Our target was a MobA-like NTP transferase domain-containing protein from the Terrabacteria group: MVTGIVMASGRSTRMGRYKLLLKYKGKYLIEYVLDAVNKSNLEDKIVVTGNETIAELAQTRDLKVVKNSQAYMGQSQSIKLGLKAASKISGYAFITGDQPFLNESLINKLIEEFEKNQDKFIVPIYKGRRGNPVIFPWKYRNELLALNGDLGGKTILKNHEDNIFFVEVDEEYFLWDIDTEKDYIELLQSNYH

We began with this 63-residue minibinder: MPYIDFEGLTEEEQREWLAALRAIFAFLDAYGDQYSEDEADRLFIRLYDELEAVFEARRRARQ

The predicted pose of the binder on its target:
């Protein structure tokens, strides 16, 4: 059983502050991720955000909202808030809000592989490039709680490279995240949906 | 929710739309601290919706 934690508190840059509220084909970018999470086999579905619009969008999908009024403390704060709201389970999926092509099929594939390998990290990969979501076994909970500042789960993965099970995805765009204006222009010109 | 079909805009309209979006970011960068975070987010949404409405009206007028 896997808890999904949607990380929707990015406030460190101007693009980061508003990017989840940019639109693509009539929906906010965050809505694509929320819809994929809502349709998935995740046991718990948690959204960590300081944004009231994102909170409302999550609530309309019956997702659990955890308010992060301290987003300035960095990514580690959002991780801790999500972990504290999660039930005791086998693993945690960390899901970024900026992947408009993430779908429930990919999430469910990662969960299925995690259930076969519950002591390993599950990391999606496309031709050598790692992506999100990443599933963390429950046994790493204390290492996640010990993170500080803008450190995230990637720091932990670097220390445990020999315990990663990689899941190959079929198309690069499933892992595509929108970080820059250039990324957003490329998204607007795409036809994958 | 109304939206713009970006690929349905002319190349000139695409450049103008992107320039207007950059102007919204620049405005909020310069003056956003006068608003609470929630007010600034709602203002962004409003300005973005108005931008899309203007360009959609122009597209319809071409047809």
């Amino acid at each position: 059983m896997v808890t999904g934690i949607v990380m929707a508190s990015g406030r460190s840059t101007r693009m980061g502050r508003y990017k989840l509220l940019l639109k693509y084909k009539g929906k906010y970018l965050i809505e694509y991720v929320l819809d994929a999470v809502n349709k998935s086999n995740l046991e718990d579905k948690i959204v960590v955000t300081g944004n009231e619009t994102i909170a409302e969008l999550a609530q309309t999908r019956d997702l659990k909202v955890v308010k992060n009024s301290q987003a300035y403390m960095g990514q580690s704060q959002s991780i801790k808030l999500g972990l504290k709201a999660a039930s005791k389970i086998s693993g945690y999926a960390f899901i970024t809000g900026d992947q408009p092509f993430l779908n429930e099929s990919l999430i469910n594939k990662l969960i299925e592989e995690f259930e076969k390998n519950q002591d390993k990290f599950i990391v999606p990969i496309y031709k050598g490039r790692r992506g999100n979501p990443v599933i963390f076994p429950w046994k790493y909970r204390n290492e996640l709680l010990a993170l500080n500042g803008d450190l995230g789960g990637k720091t932990i993965l670097k220390n445990h490279e020999d315990n990663i099970f990689f899941v190959e995805v079929d198309e690069e765009y499933f892992l595509w995240d929108i970080d820059t204006e250039k990324d957003y222009i490329e998204l607007l010109q795409s036809n994958y949906h | 929710m109304p939206y713009i079909d970006f690929e349905g805009l002319t190349e000139e309209e695409q450049r103008e739309w992107l320039a207007a979006l950059r102007a919204i970011f620049a405005f909020l960068d310069a003056y956003g601290d006068q608003y609470s975070e929630d007010e600034a987010d709602r203002l962004f949404i409003r300005l973005y919706d108005e931008l899309e409405a203007v360009f959609e009206a122009r597209r319809r007028a071409r047809q």

The site had two sides. Binder helix 2 lay along the target's R17 to K23 stretch, where two positive charges flank Y18, L21 and L22. Helix 1 reached from there to target E181 through Q189, helped by the binder's opening loop. All the structures and outcomes that follow were computed, and none was measured.

## Variant 1

In S36->D + I45->A, the serine had no stable target partner, while the isoleucine rested against target L21 and T53. The variant ranked worse than its parent, the best design so far. A45 only grazed target Y28, suggesting that alanine was too small here.

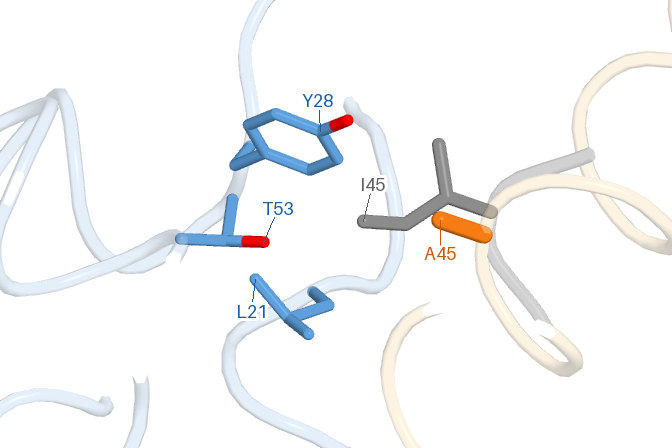
I45->A is shown with target L21, Y28 and T53, with the old side chain gray, the new one orange and target residues blue. Throughout, dashed lines are the polar contacts of just the one model drawn; the discussion ignores those that don't recur across predictions.

## Variant 2

E7->N + R15->E replaced a glutamate lying against target Q189 and an arginine outside the interface. It outperformed the start in silico and became the parent. N7 kept the packing and added a hydrogen bond to target Q189's backbone, a plausible benefit, though either mutation could have been responsible.

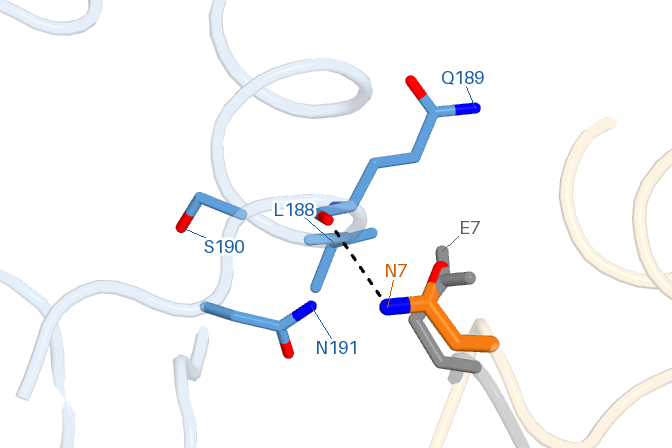
E7->N appears beside target L188 through N191.

## Variant 3

Next came L21->I + E52->G. Binder L21 had contacted target L22 and Y184, while binder E52 brushed target K23. The pair was a poorer predicted binder. I21 barely reached target Y184, and G52 had no partner. Isoleucine's branching may have fitted badly, or glycine may have loosened the helix.

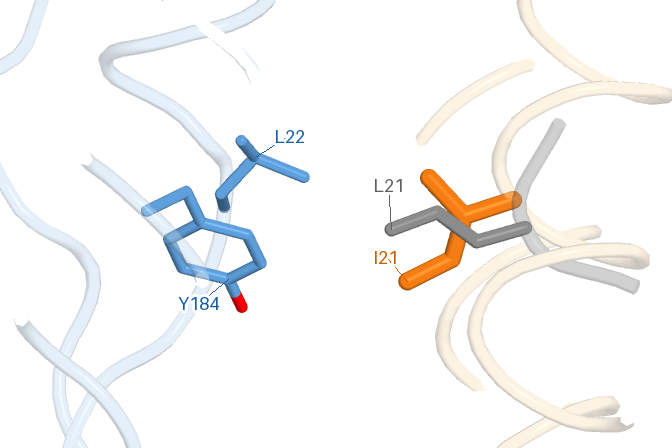
L21->I is drawn with target L22 and Y184.

## Variant 4

F44->L + E52->Q changed a ring nestled against target Y18, L21 and L22, along with the glutamate near target K23. It ranked far worse. Of those three target partners, L44 retained only Y18, while Q52 still brushed the lysine. Lost hydrophobic coverage seemed the likelier cause.

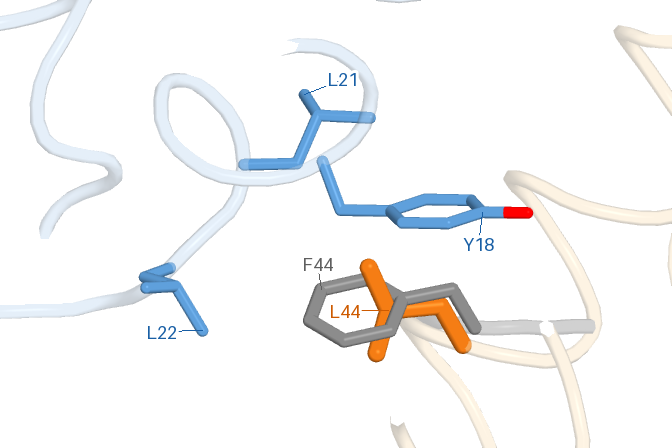
F44->L is shown among target Y18, L21 and L22.

## Variant 5

In F25->M + D38->N, the phenylalanine had leaned on target Y18 and the aspartate on target E52. The combination was predicted to strengthen binding and was carried forward. M25 only skimmed target M15 and L22, but N38 hydrogen-bonded to target E52, probably relieving repulsion between two acids. Binder Y48 also gained a hydrogen bond to target K23's backbone.

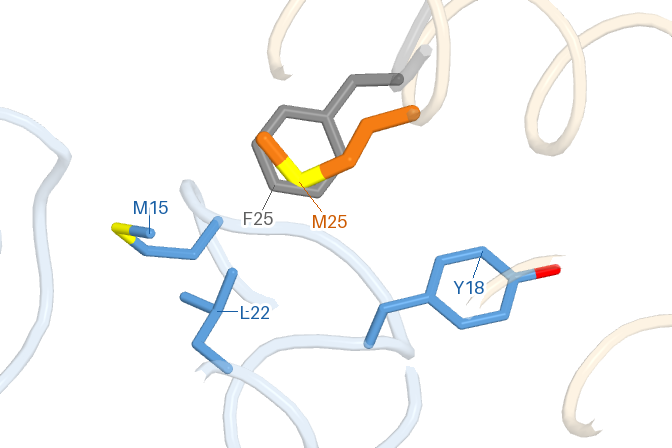
F25->M appears with target M15, Y18 and L22.

## Variant 6

F6->P + E37->F altered a ring covering target L188 and Q189, and a glutamate bonded to target R11 and R17. It underperformed badly in silico. P6 touched only target L188, and neighboring N7 lost target Q189. F37 kept the backbone bond and packed against target R17, G50 and N51, but the R11 salt bridge was gone. A distorted loop or the missing charge could have been responsible.

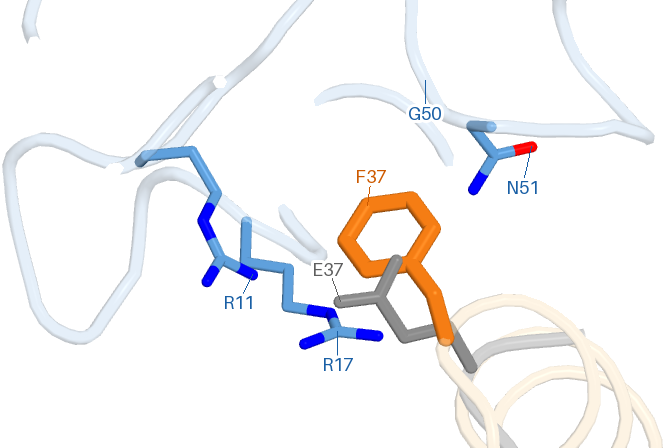
E37->F is drawn with target R11, R17, G50 and N51.

## Variant 7

Now consider M25->N + Y48->F. The methionine had skimmed target M15 and L22; the tyrosine had packed against target L22 and K23, hydrogen-bonding to Y184 and the K23 backbone. The pair was predicted to be severely damaging. F48 kept the packing without either bond, N25 grazed target M15 and G16, and binder D41 lost its salt bridge to target R17. Either the missing hydroxyl or a polar residue beside a greasy surface might have been costly.

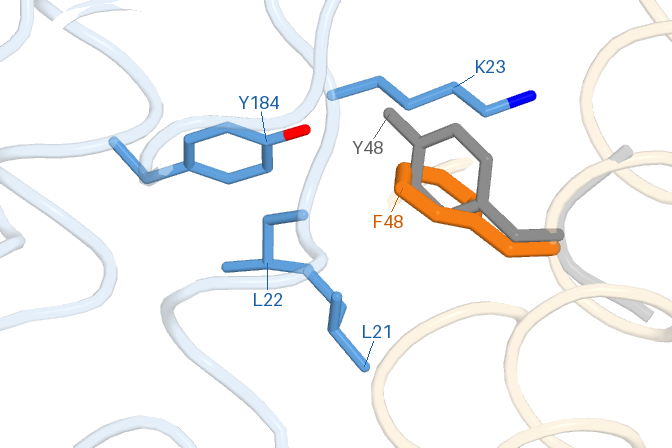
Y48->F is shown against target L21, L22, K23 and Y184.

## Variant 8

L18->A + Y48->F paired the same tyrosine mutation with shortening a leucine that touched target I185. The ranking hardly moved, and the parent stayed. A18 made only glancing contact, while F48 packed against target L22, K23 and Y184. The hydroxyl therefore looked dispensable, shifting suspicion in the previous variant toward M25->N.

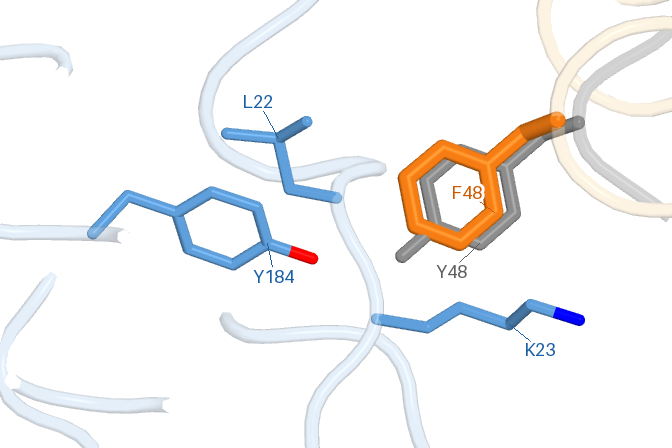
Y48->F appears beside target L22, K23 and Y184.

## Variant 9

In Y3->S + A40->F, the tyrosine had rested on target K25 and G26, and the alanine had just reached target Y18. This was predicted to weaken binding. S3 hydrogen-bonded to target G26's backbone and F40 met target R17 and Y18, but binder E37 and D41 lost their bonds to R17. The new ring may have crowded that arginine, or the old ring's packing may have mattered.

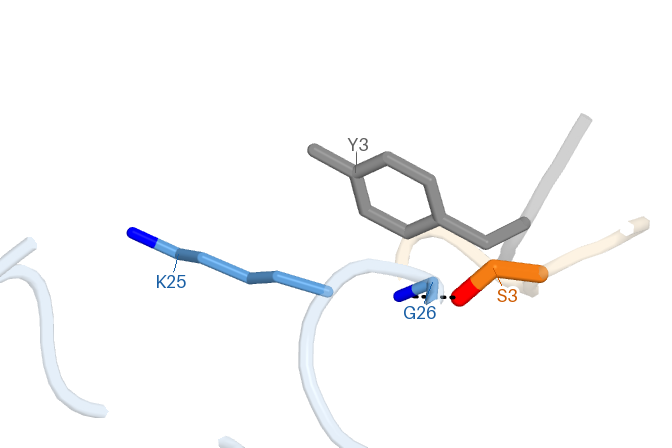
Y3->S is drawn with target K25 and G26.

## Variant 10

L21->W + E52->I revisited the leucine against target L22 and the glutamate near target K23. The result was a much poorer predicted binder. Yet W21 contacted target L22, E181 and Y184, and I52 packed against target K23. Binder Y48 lost its bond to that lysine's backbone, perhaps a sign that extra bulk had disturbed the fit.

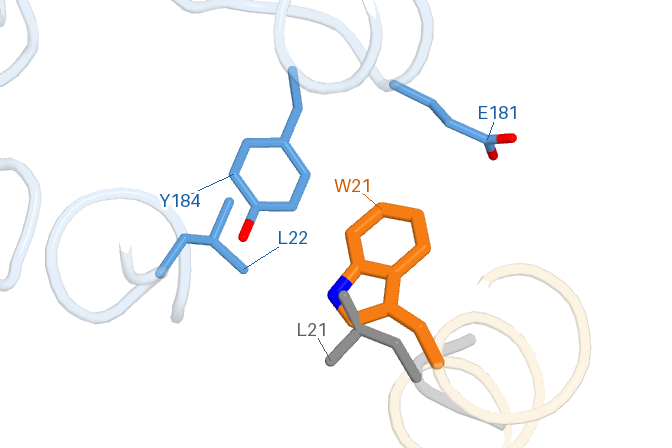
L21->W is shown with target L22, E181 and Y184.

## Variant 11

I4->L + Q34->R changed two residues without lasting target contacts. The variant ranked better and became the parent. Neither new side chain engaged the target, so the contacts did not explain the gain.

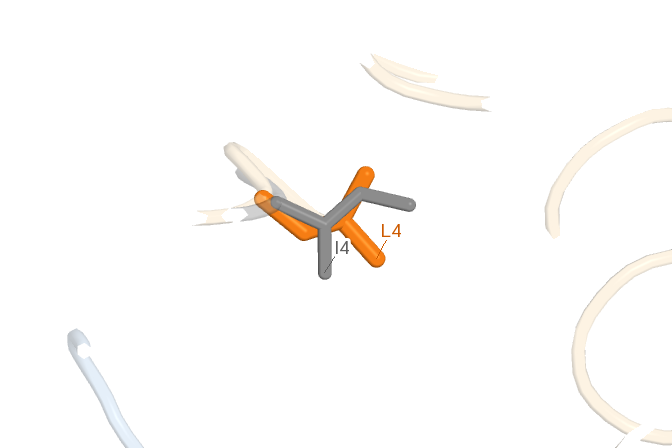
I4->L is shown with no target residue near enough to draw.

## Variant 12

W17->F + A26->D replaced a tryptophan lying on target Y184 and L188, and an alanine with no partner. It was predicted to be tolerated, without displacing the parent. F17 lost that packing, but D26 formed a salt bridge with target R14 and binder L21 reached target Y184. Gains and losses may have canceled.

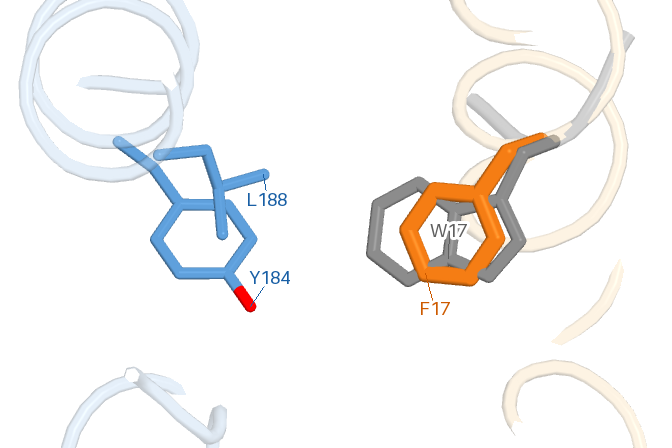
W17->F appears with target Y184 and L188.

## Variant 13

In E37->D + F44->Y, the glutamate had held target R17, and the ring had covered target Y18 and L21. The pair underperformed in silico. Y44 kept its packing and hydrogen-bonded to target L21's backbone, while D37 only brushed target R17 and G50. Binder D41 and I45 both lost packing, suggesting an unfavorable shift of helix 2 despite new hydrogen bonds.

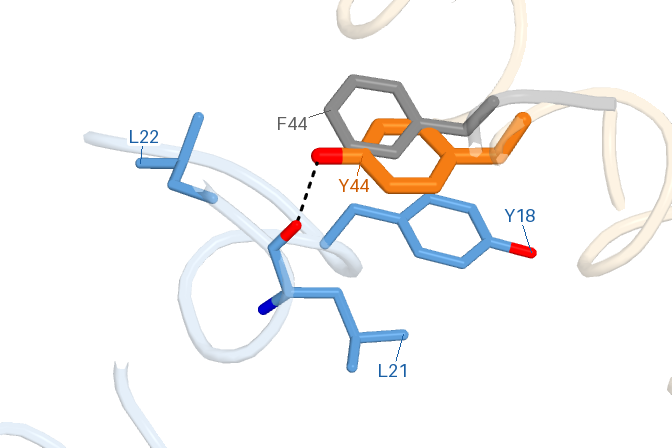
F44->Y is drawn among target Y18, L21 and L22.

## Variant 14

L18->A + A26->D changed the leucine on target I185 and the unpartnered alanine. It ranked about level, so the parent remained. D26 found no stable partner this time. A18 grazed target E181 and I185, while binder F6 and W17 picked up I185, possibly compensating.

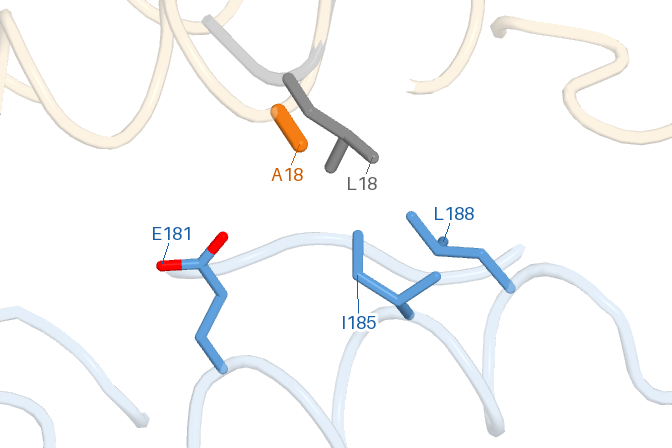
L18->A is shown beside target E181, I185 and L188.

## Variant 15

L18->A + A20->G altered that leucine and another alanine outside the interface. Predicted binding was essentially unchanged, and the parent was kept. G20 made no lasting contact. Binder F6 met target I185 and binder Q14 hydrogen-bonded to target Q189, perhaps offsetting the smaller side chain.

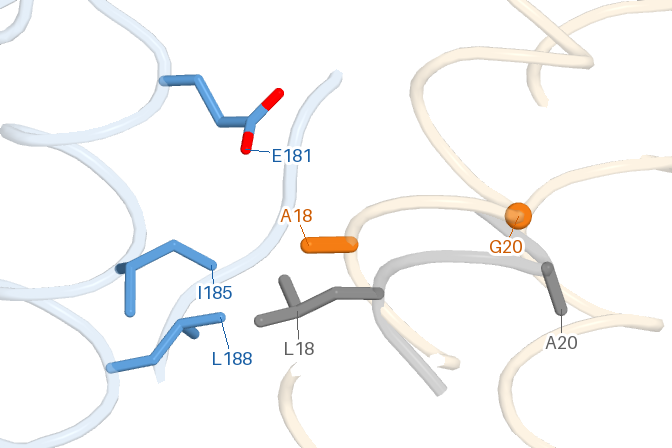
L18->A + A20->G appears with target E181, I185 and L188.

## Variant 16

L18->A + S36->T combined the same truncation with changing a loop serine that had no target partner. It performed much like the parent in silico and was not retained. T36 stayed unengaged, and binder F6 and W17 again covered target I185, apparently standing in for the leucine.

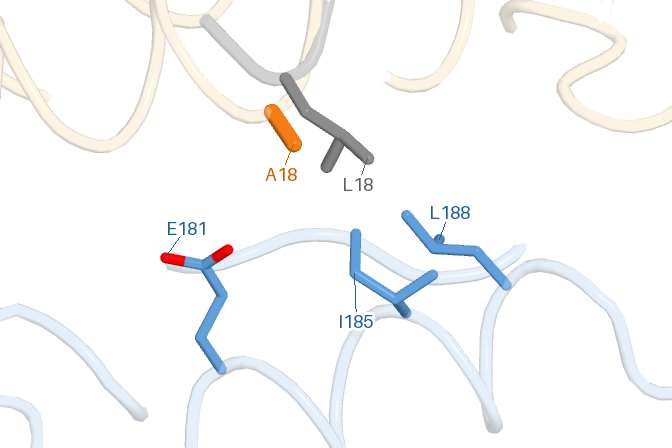
L18->A is drawn near target E181, I185 and L188.

## Variant 17

In D41->W + I45->W, the aspartate had formed a salt bridge with target R17, hydrogen-bonded to target N51 and touched target L21; the isoleucine had rested on target Y28. The variant ranked far worse. It could not be placed reliably on the target, leaving its contacts unknown. Two bulky rings a turn apart may have obstructed docking while removing a polar anchor.

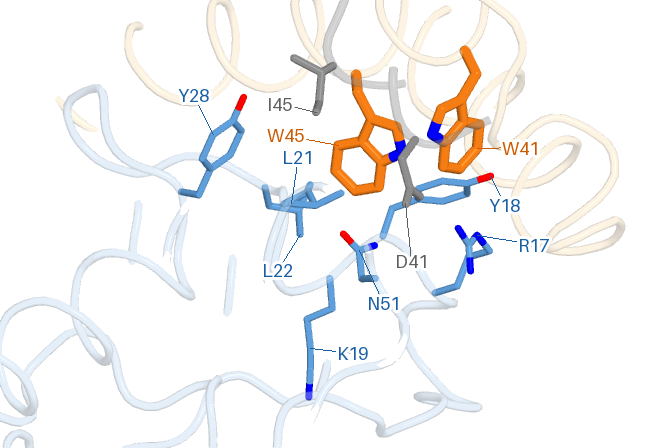
D41->W + I45->W is overlaid on the parent's pose, with target residues including R17, L21, Y28 and N51.

## What the predictions favored

The best design carried E7->N + R15->E, F25->M + D38->N and I4->L + Q34->R. It ranked far better than the start, with a confidently predicted interface.

Its sequence was: MPYLDFNGLTEEEQEEWLAALRAIMAFLDAYGDRYSENEADRLFIRLYDELEAVFEARRRARQ

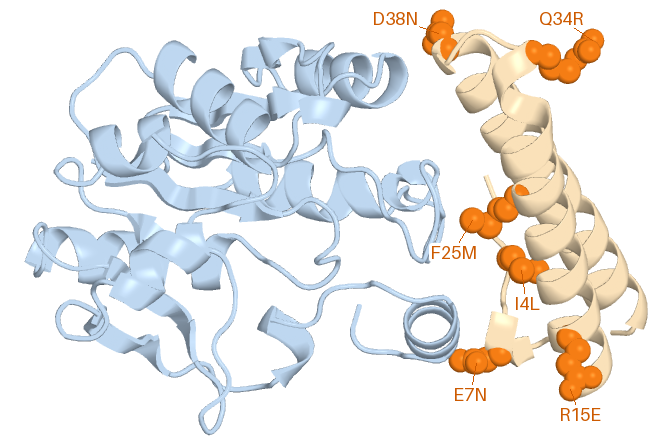
The final complex shows the target in pale blue and the binder in pale orange, with side chains differing from the start as orange spheres.

Because mutations came in pairs, lessons about single positions remained inferences. The predictions favored a closely fitted hydrophobic center: phenylalanine at binder position 44 over target Y18 and L21, leucine at 21 against target L22, isoleucine at 45, and an aromatic ring at 48. Around it they favored aspartate at 41 for target R17, glutamate at 37, and a neutral amide at 38 facing target E52; binder D49 paired with target K23 but went untested. In the binder's opening loop, they favored rings at 3 and 6 and asparagine at 7.

Binder positions 17 and 18 appeared to accept smaller side chains. The changes to avoid were those found in poorer predicted binders: shrinking 44 or 45, adding a hydroxyl at 44, reshaping 21, replacing the glutamate at 52, placing proline at 6 or asparagine at 25, and forcing large rings into 37, 40, 41 or 45.